The binder covered an acidic surface on a DUF1292 domain-containing protein from Bacillaceae: two helical stretches and neighbouring loop residues, with valines and aromatic rings set among the carboxylates. The binder was an antibody Fv, with its heavy (HC) and light (LC) chains each numbered sequentially. Nothing here was measured, as every structure was predicted and every ranking inferred from those predictions.

Target: MKNHRYLLKDDFQAEDLAEDLKVQLEVNRFDNYTITPVASRNELIVQVPDAAGDLEDTVDQFMVDYHKGKMLE

Starting design: VH: QVQLVQSGAEVKKPGASVKVSCKASGYTFTTGLSHWVRQAPGQGLEWMGRIIIRSSKAKYAPRLQDRVTMTRDTSTSTVYMELSSLRSEDTAVYYCARGLFGSELYWGQGTTVTVSS VL: DVVMTQSPLSLPVTLGQPASISCKSSQSLLYSEKYTLLNWFQQRPGQSPRRLIYWASNRASGVPDRFSGSGSGTDFTLKISRVEAEDVGVYYCMQTIELPYTFGQGTRLEIK

Computed backbone of the complex, before any changes:
Amino acid sequence: MKNHRYLLKDDFQAEDLAEDLKVQLEVNRFDNYTITPVASRNELIVQVPDAAGDLEDTVDQFMVDYHKGKMLE
Amino acid sequence: QVQLVQSGAEVKKPGASVKVSCKASGYTFTTGLSHWVRQAPGQGLEWMGRIIIRSSKAKYAPRLQDRVTMTRDTSTSTVYMELSSLRSEDTAVYYCARGLFGSELYWGQGTTVTVSS
Amino acid sequence: DVVMTQSPLSLPVTLGQPASISCKSSQSLLYSEKYTLLNWFQQRPGQSPRRLIYWASNRASGVPDRFSGSGSGTDFTLKISRVEAEDVGVYYCMQTIELPYTFGQGTRLEIK
Repeated sequence: MKNHRYLLKDDFQAEDLAEDLKVQLEVNRFDNYTITPVASRNELIVQVPDAAGDLEDTVDQFMVDYHKGKMLE
Repeated sequence: QVQLVQSGAEVKKPGASVKVSCKASGYTFTTGLSHWVRQAPGQGLEWMGRIIIRSSKAKYAPRLQDRVTMTRDTSTSTVYMELSSLRSEDTAVYYCARGLFGSELYWGQGTTVTVSS
Repeated sequence: DVVMTQSPLSLPVTLGQPASISCKSSQSLLYSEKYTLLNWFQQRPGQSPRRLIYWASNRASGVPDRFSGSGSGTDFTLKISRVEAEDVGVYYCMQTIELPYTFGQGTRLEIK
């Protein structure tokens, strides 16, 4: 499992965005991931399997207009 | 395949309000952002605000904050922008733009609002 | 508000020649030493805008590779390597680092 940690732009809330991403991934029939909002740091943590290229790409594309920093853990 | 269809042109008097709609065609969208951008005749683009579709939380440009309201109806995949206390300088083409994925934005065809006495 | 300043405002270009458009921001658009929150949009005559470039240098889906973006901090450039007739229109830069989001004044590209 890999952790994608996104620091959100100030005008977005982690909890709201987590719900949006969850819906988007469900609509695209992805599974086997975890989305964790961290309100105190205004971050979104997305855990994905190591070999989940399509899922990673989908999350990255979704996040483009929402984040201002990303770390892979 | 995804299209945003906006409501038709409007002619308004100063002091009135206008409500512009923007409907997603082909799919029902329940997530993402919808932006509104306007362009006065011969002028550049001005960002007016955005609404988060799922939560209906909106942020507006401070210059318009007292006069603009953005709402949505998720059952019809439609977002609305209402601008009140219209002035002649509000004459513009109003665009909705909606992001499905961050790298790609879908734009409506634009709605012309003319404010004249 | 972050002020975005474009130059030139009018850009006549010969078909097949390169074009270059400058955009300067009143403050840095760089976040976390890695992400530069600058977009470029194209508006063809009579059409809605479309996004060409996000994060200063990434082409949006479906955008031809003759378009490229560069720059960091406060100075940015959009380049068209070989101008085609369909490239006629107005080009805008836009920052998304803070509210309100703001556009440059636009650069009108015309074929001479």

The first variant made the changes HC T31R, HC L100N and LC L37Q. HC Thr31 had rested on target Asp20 and Val23 and hydrogen-bonded to Gln24, while the two leucines made little contact. The variant ranked about level with the start, which remained the current lead. HC Arg31 reproduced the threonine's contacts, and LC Gln37 added a hydrogen bond to target Lys9 without evident net benefit.

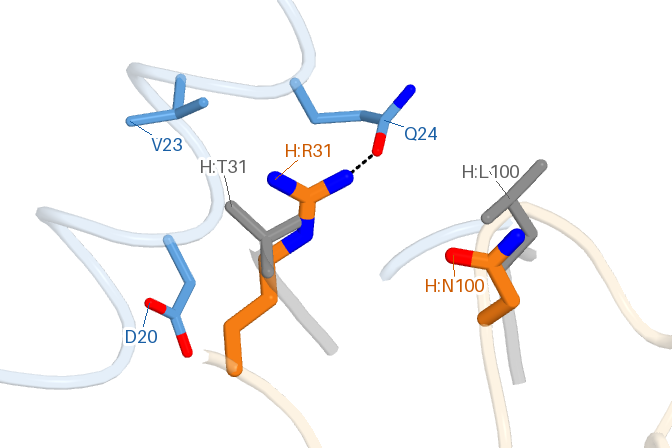
HC T31R and L100N with target Asp20, Val23 and Gln24, showing old side chains in gray, new ones in orange and target residues in blue. Throughout, dashed lines are the polar contacts of just the one model drawn; only those that persist from model to model count as bonds in the text.

Next came HC T31N, F101S and G102P with LC Y35F. Besides HC Thr31, these replaced the loosely engaged HC Phe101, HC Gly102, whose backbone bonded to that of target Gln61, and LC Tyr35, which lay against target His67, Gly69 and Lys70. This ranked far lower, with no reliable binding arrangement predicted. Proline lacks a backbone NH and restricts loop shape, so it may have disrupted the Gln61 bond.

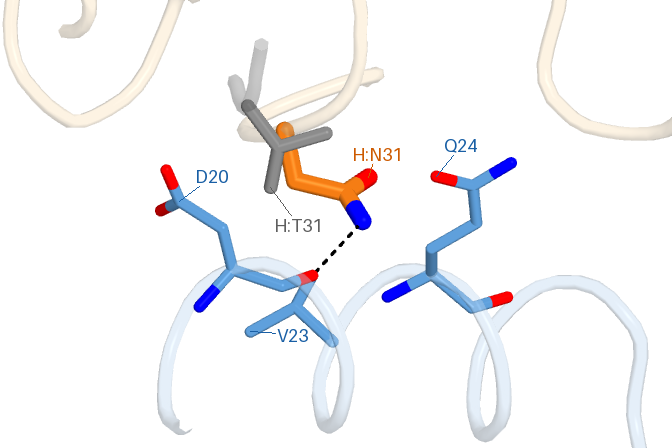
HC T31N with target Asp20, Val23 and Gln24.

HC T30R, T31R, I52Q and R54K replaced the threonines near target Val23, an isoleucine on Phe12 and an arginine along Glu19 and Asp20. The variant ranked far lower and could not be placed with confidence. Putting polar glutamine beside the Phe12 ring was one possible cost.

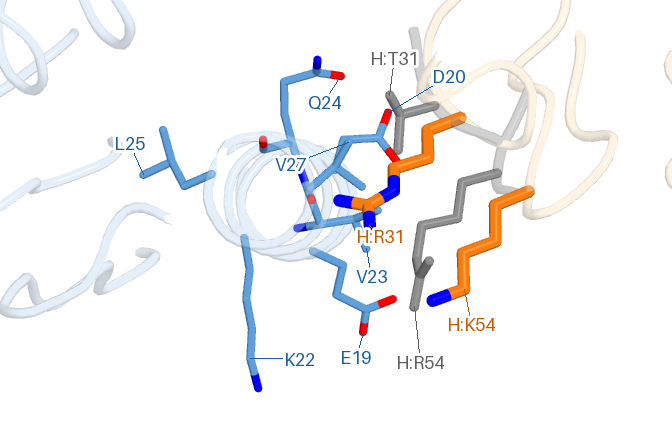
HC R54K and T31R, laid onto the earlier design's pose, with target Glu19, Asp20, Val23 and Gln24.

Another variant combined HC T31K, G32Y, K57T and G102L. The old residues had respectively touched target Asp20 and Val23, grazed Tyr66, salt-bridged Asp16 and bonded to Gln61. It ranked far below the current lead. No dependable complex emerged, though removing a charge pair and enlarging two glycines could each have hurt.

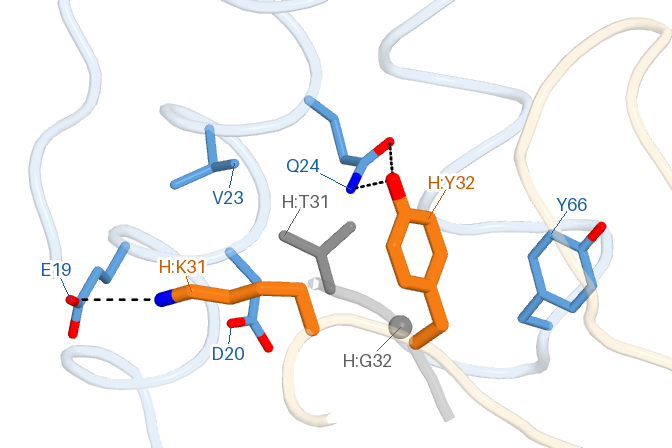
HC T31K and G32Y with target Asp20, Val23 and Tyr66.

HC R54K, HC G102H and LC Y31L altered the arginine on target Glu19 and Asp20, the glycine at Gln61, and a tyrosine against Leu7, Lys68 and Gly69. This variant ranked higher and became the current lead. The binder shifted, with HC Lys54 salt-bridging target Glu19 and Asp20, HC His102 hydrogen-bonding to Asp65, and LC Leu31 settling on Val64, His67 and Lys68. Better pairing with the acids and nonpolar contact with Val64 were both plausible contributors.

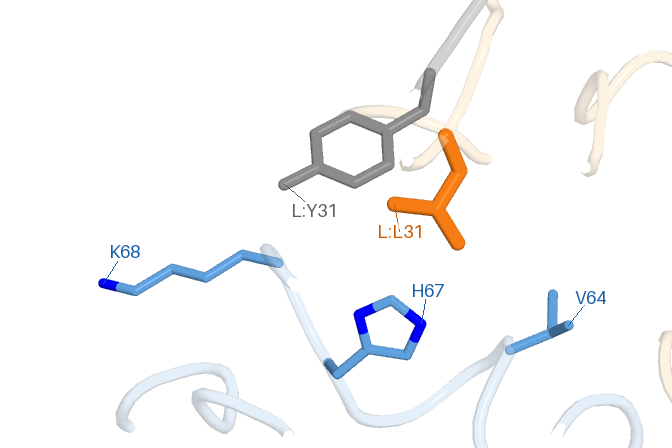
LC Y31L with target Val64, His67 and Lys68, the old binder laid onto the new pose.

HC S34M, G99K, L100V and E104L changed residues with no lasting target contact, apart from HC Leu100 brushing Asp65. The result ranked higher, and all four changes were carried forward. Of the new residues, only HC Lys99 engaged the target, through a salt bridge to Asp65. That pairing probably helped, although removing a glutamate near an acidic target may also have mattered.

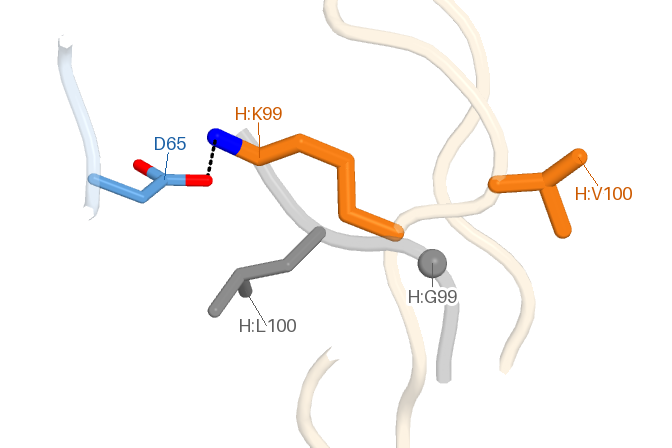
HC G99K and L100V with target Asp65.

In the following variant, HC G32H, HC H102P and LC L31Y replaced a glycine just reaching target Tyr66, the histidine now on Gln61, and the leucine on Val64 and His67. It ranked lower. In a shifted pose, HC Pro102 made no stable contact and HC His32 added none, while LC Tyr31 hydrogen-bonded to target His67 but left Val64. The new bonds apparently did not repay the lost packing.

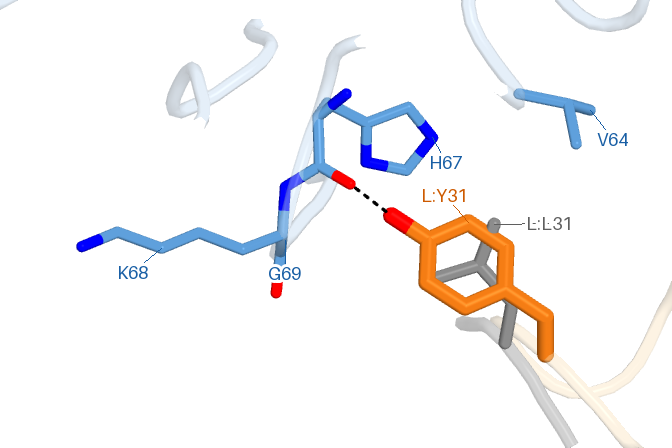
LC L31Y with target Val64, His67, Lys68 and Gly69.

HC K99F, HC F101L and LC W55T exchanged the lysine paired with target Asp65, a phenylalanine skimming Gln24, and a tryptophan covering Gln61 and Val64. The ranking fell far lower, and the binder's position was uncertain. Losing a salt bridge and a broad aromatic contact together was a likely cause.

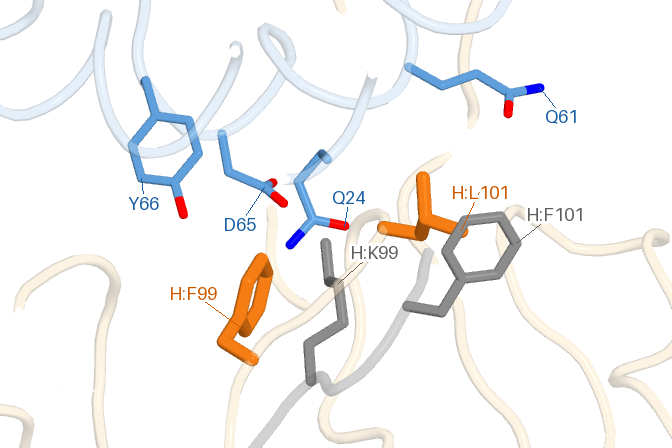
HC K99F and F101L with target Gln24, Gln61, Asp65 and Tyr66.

HC I52L, HC A58P and LC L99A came next. Only the isoleucine had been in steady contact, with target Asp11 and Phe12. Ranking higher, this variant became the current lead. HC Leu52 touched the target only lightly, but HC Thr31 gained packing on Val23, HC Leu33 on Tyr66, and the HC Gly32 backbone bonded to Asp20. Meanwhile HC Lys54 lost both salt bridges. Better seating of the first heavy-chain loop may have outweighed that loss, though no single change could be credited.

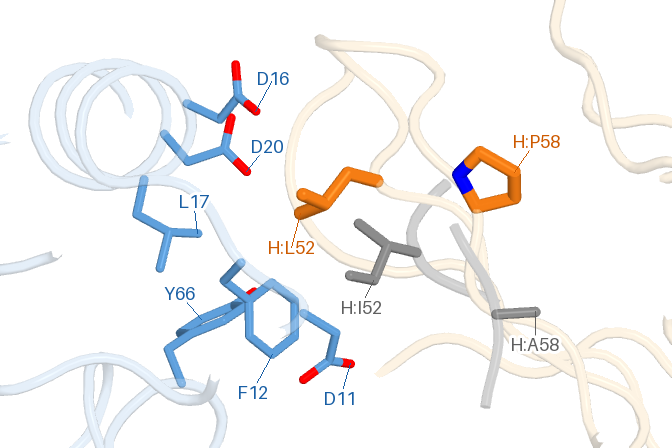
HC I52L and A58P with target Asp11, Phe12, Asp20 and Tyr66.

HC L52F, HC K59N and LC L31D replaced the leucine near target Phe12, a lysine against Asp11, and the leucine on Val64, His67 and Lys68. This combination ranked far lower and gave no trustworthy pose. Aspartate is costly to bury and probably suited the Val64 patch poorly.

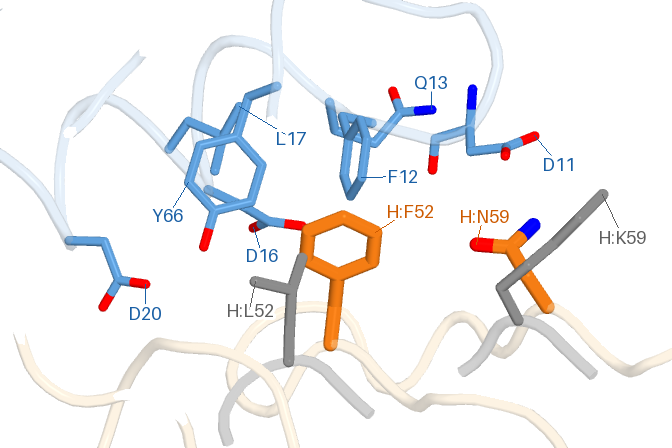
HC L52F and K59N with target Asp11, Phe12 and Asp16.

The next variant carried HC F29T, HC S55K and LC Y35V. HC Phe29 had no steady partner, HC Ser55 touched target Asp16, and LC Tyr35 now lay across Asp60, Gln61 and Val64, hydrogen-bonding to Asp60. It ranked far lower. HC Lys55 formed a salt bridge to target Asp16, but LC Val35 scarcely reached Val64, and the bond from HC Gly32 to Asp20 disappeared. Valine was probably too short to stand in for tyrosine.

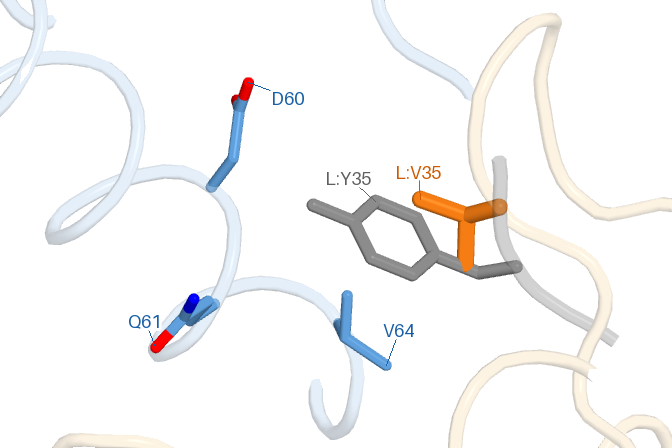
LC Y35V with target Asp60, Gln61 and Val64.

HC T31S, LC L31H and LC E33N altered the threonine on target Asp20 and Val23, the leucine on the Val64 patch, and an unengaged glutamate. The variant ranked far lower, without a convincing modelled complex. Both contacting positions became less hydrophobic, which may have loosened their fit against the target's valines.

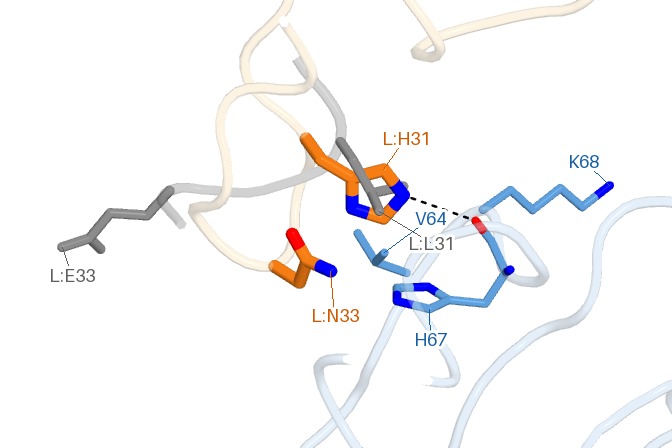
LC L31H and E33N with target Val64, His67 and Lys68.

HC L52H, HC S55R and LC T96F changed the leucine near target Phe12, the serine on Asp16, and a threonine with a backbone hydrogen bond to Lys9. This one ranked lower. HC His52 bonded to target Asp20 and HC Arg55 salt-bridged Asp16, but the Lys9 bond was lost, as was that from HC Arg50 to the Asp11 backbone. The weakened hold on this target loop may have cost more than the new pairs supplied.

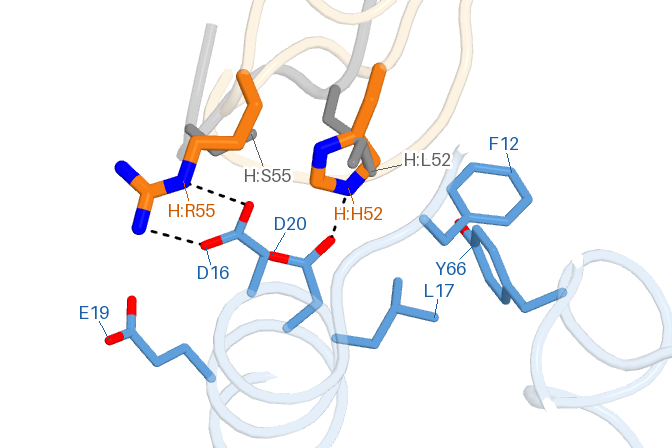
HC L52H and S55R with target Phe12, Asp16 and Asp20.

HC G32D, L52I and K57M were then combined with LC Y35H. The glycine had bonded to target Asp20, the leucine had brushed Phe12, the lysine had held Gln13 and Asp16, and the tyrosine had covered Asp60, Gln61 and Val64. The variant ranked far lower. The binder moved, and although HC Ile52 packed against target Phe12, HC Asp32 had no stable contact, HC Met57 lay on Asp11, and LC His35 kept only Val64. Adding an acid and removing a base likely worked against this negative surface.

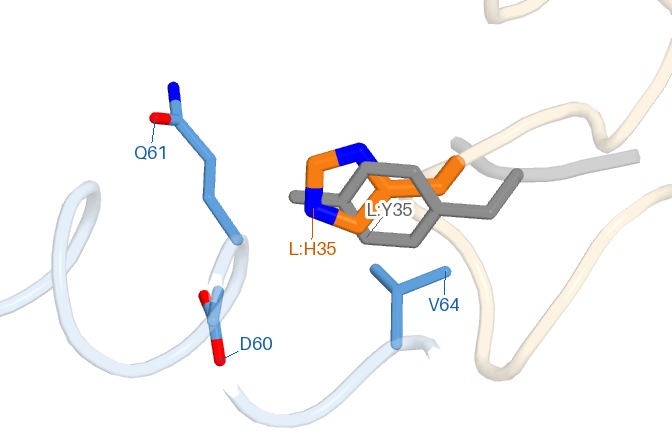
LC Y35H with target Asp60, Gln61 and Val64.

HC T31H, L33V and L52F came with LC L31S. The heavy-chain residues had respectively met target Asp20 and Val23, covered Phe12 and Tyr66, and grazed the Phe12 area, while LC Leu31 occupied the Val64 patch. The result ranked far lower. HC His31 kept target Val23 and HC Phe52 gained packing on Phe12, Asp16 and Leu17, but HC Val33 and LC Ser31 hardly reached their partners. Shortening these leucines, and losing the salt bridge from HC Lys57 to Asp16, probably outweighed the gains.

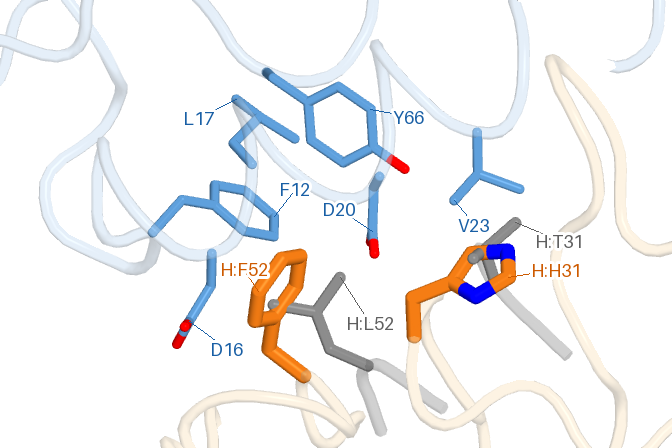
HC L52F and T31H with target Phe12, Asp16, Leu17 and Val23.

HC K54R, K99L and F101N were tried with LC L31Y, replacing the lysines at target Glu19 and Asp65, a phenylalanine without steady contact, and the leucine on Val64. This ranked far lower. HC Arg54 salt-bridged target Asp20, HC Asn101 bonded to Gln24, and LC Tyr31 bonded to His67 and Lys68. These additions seemingly could not make up for the lost Asp65 salt bridge and leucine packing on Val64.

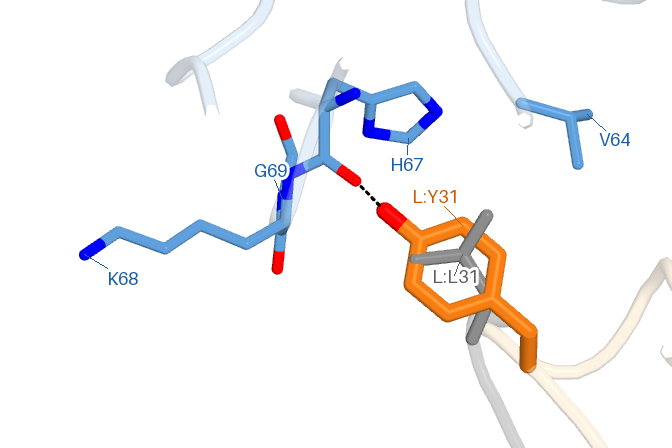
LC L31Y with target Val64, His67, Lys68 and Gly69.

The best design overall carried HC S34M, I52L, R54K, A58P, G99K, L100V, G102H and E104L with LC Y31L and L99A. It ranked far higher than the start, and its interface was predicted with confidence.

Final design: VH: QVQLVQSGAEVKKPGASVKVSCKASGYTFTTGLMHWVRQAPGQGLEWMGRILIKSSKPKYAPRLQDRVTMTRDTSTSTVYMELSSLRSEDTAVYYCARKVFHSLLYWGQGTTVTVSS VL: DVVMTQSPLSLPVTLGQPASISCKSSQSLLLSEKYTLLNWFQQRPGQSPRRLIYWASNRASGVPDRFSGSGSGTDFTLKISRVEAEDVGVYYCMQTIEAPYTFGQGTRLEIK

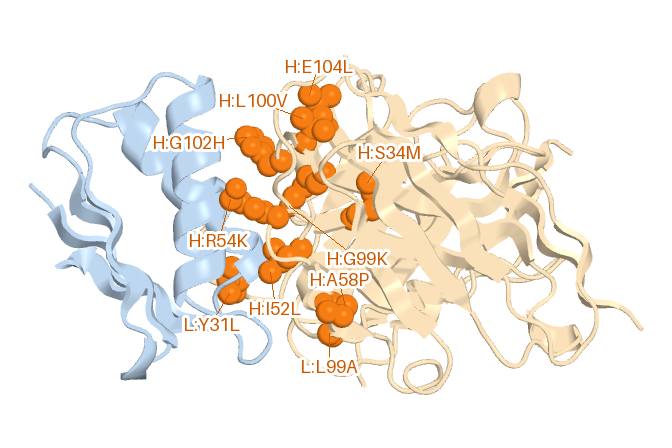
The final complex, with the target in pale blue, the binder in pale orange and side chains that differ from the start as orange spheres.

The predictions favored positive charges at particular sites: HC Lys99 at target Asp65, HC Lys57 at Asp16 and HC Arg50 at Asp11. They also favored covering target Val64 with LC Leu31, Leu37, Trp55 and Tyr35, the tyrosine being long enough to bond to Asp60 as well. HC Leu33 supplied nonpolar contact with target Phe12 and Tyr66, and compact HC Thr31 and Gly32 fitted against the helix bearing Asp20 and Val23. Hydrogen bonds from HC His102 to target Gln61, and backbone bonds from LC Thr96 and Ile97 to Lys9, added polar anchors.

Because changes always came in groups, the preference at any one position remained an inference. The predictions disfavored variants that enlarged HC Gly32, put proline at HC position 102, removed the charge of HC Lys57 or Lys99, or replaced LC Leu31 or Tyr35. Extra salt bridges did not guarantee a higher rank, even on so acidic a target, and were best sought where the surrounding packing and backbone hydrogen bonds could be kept.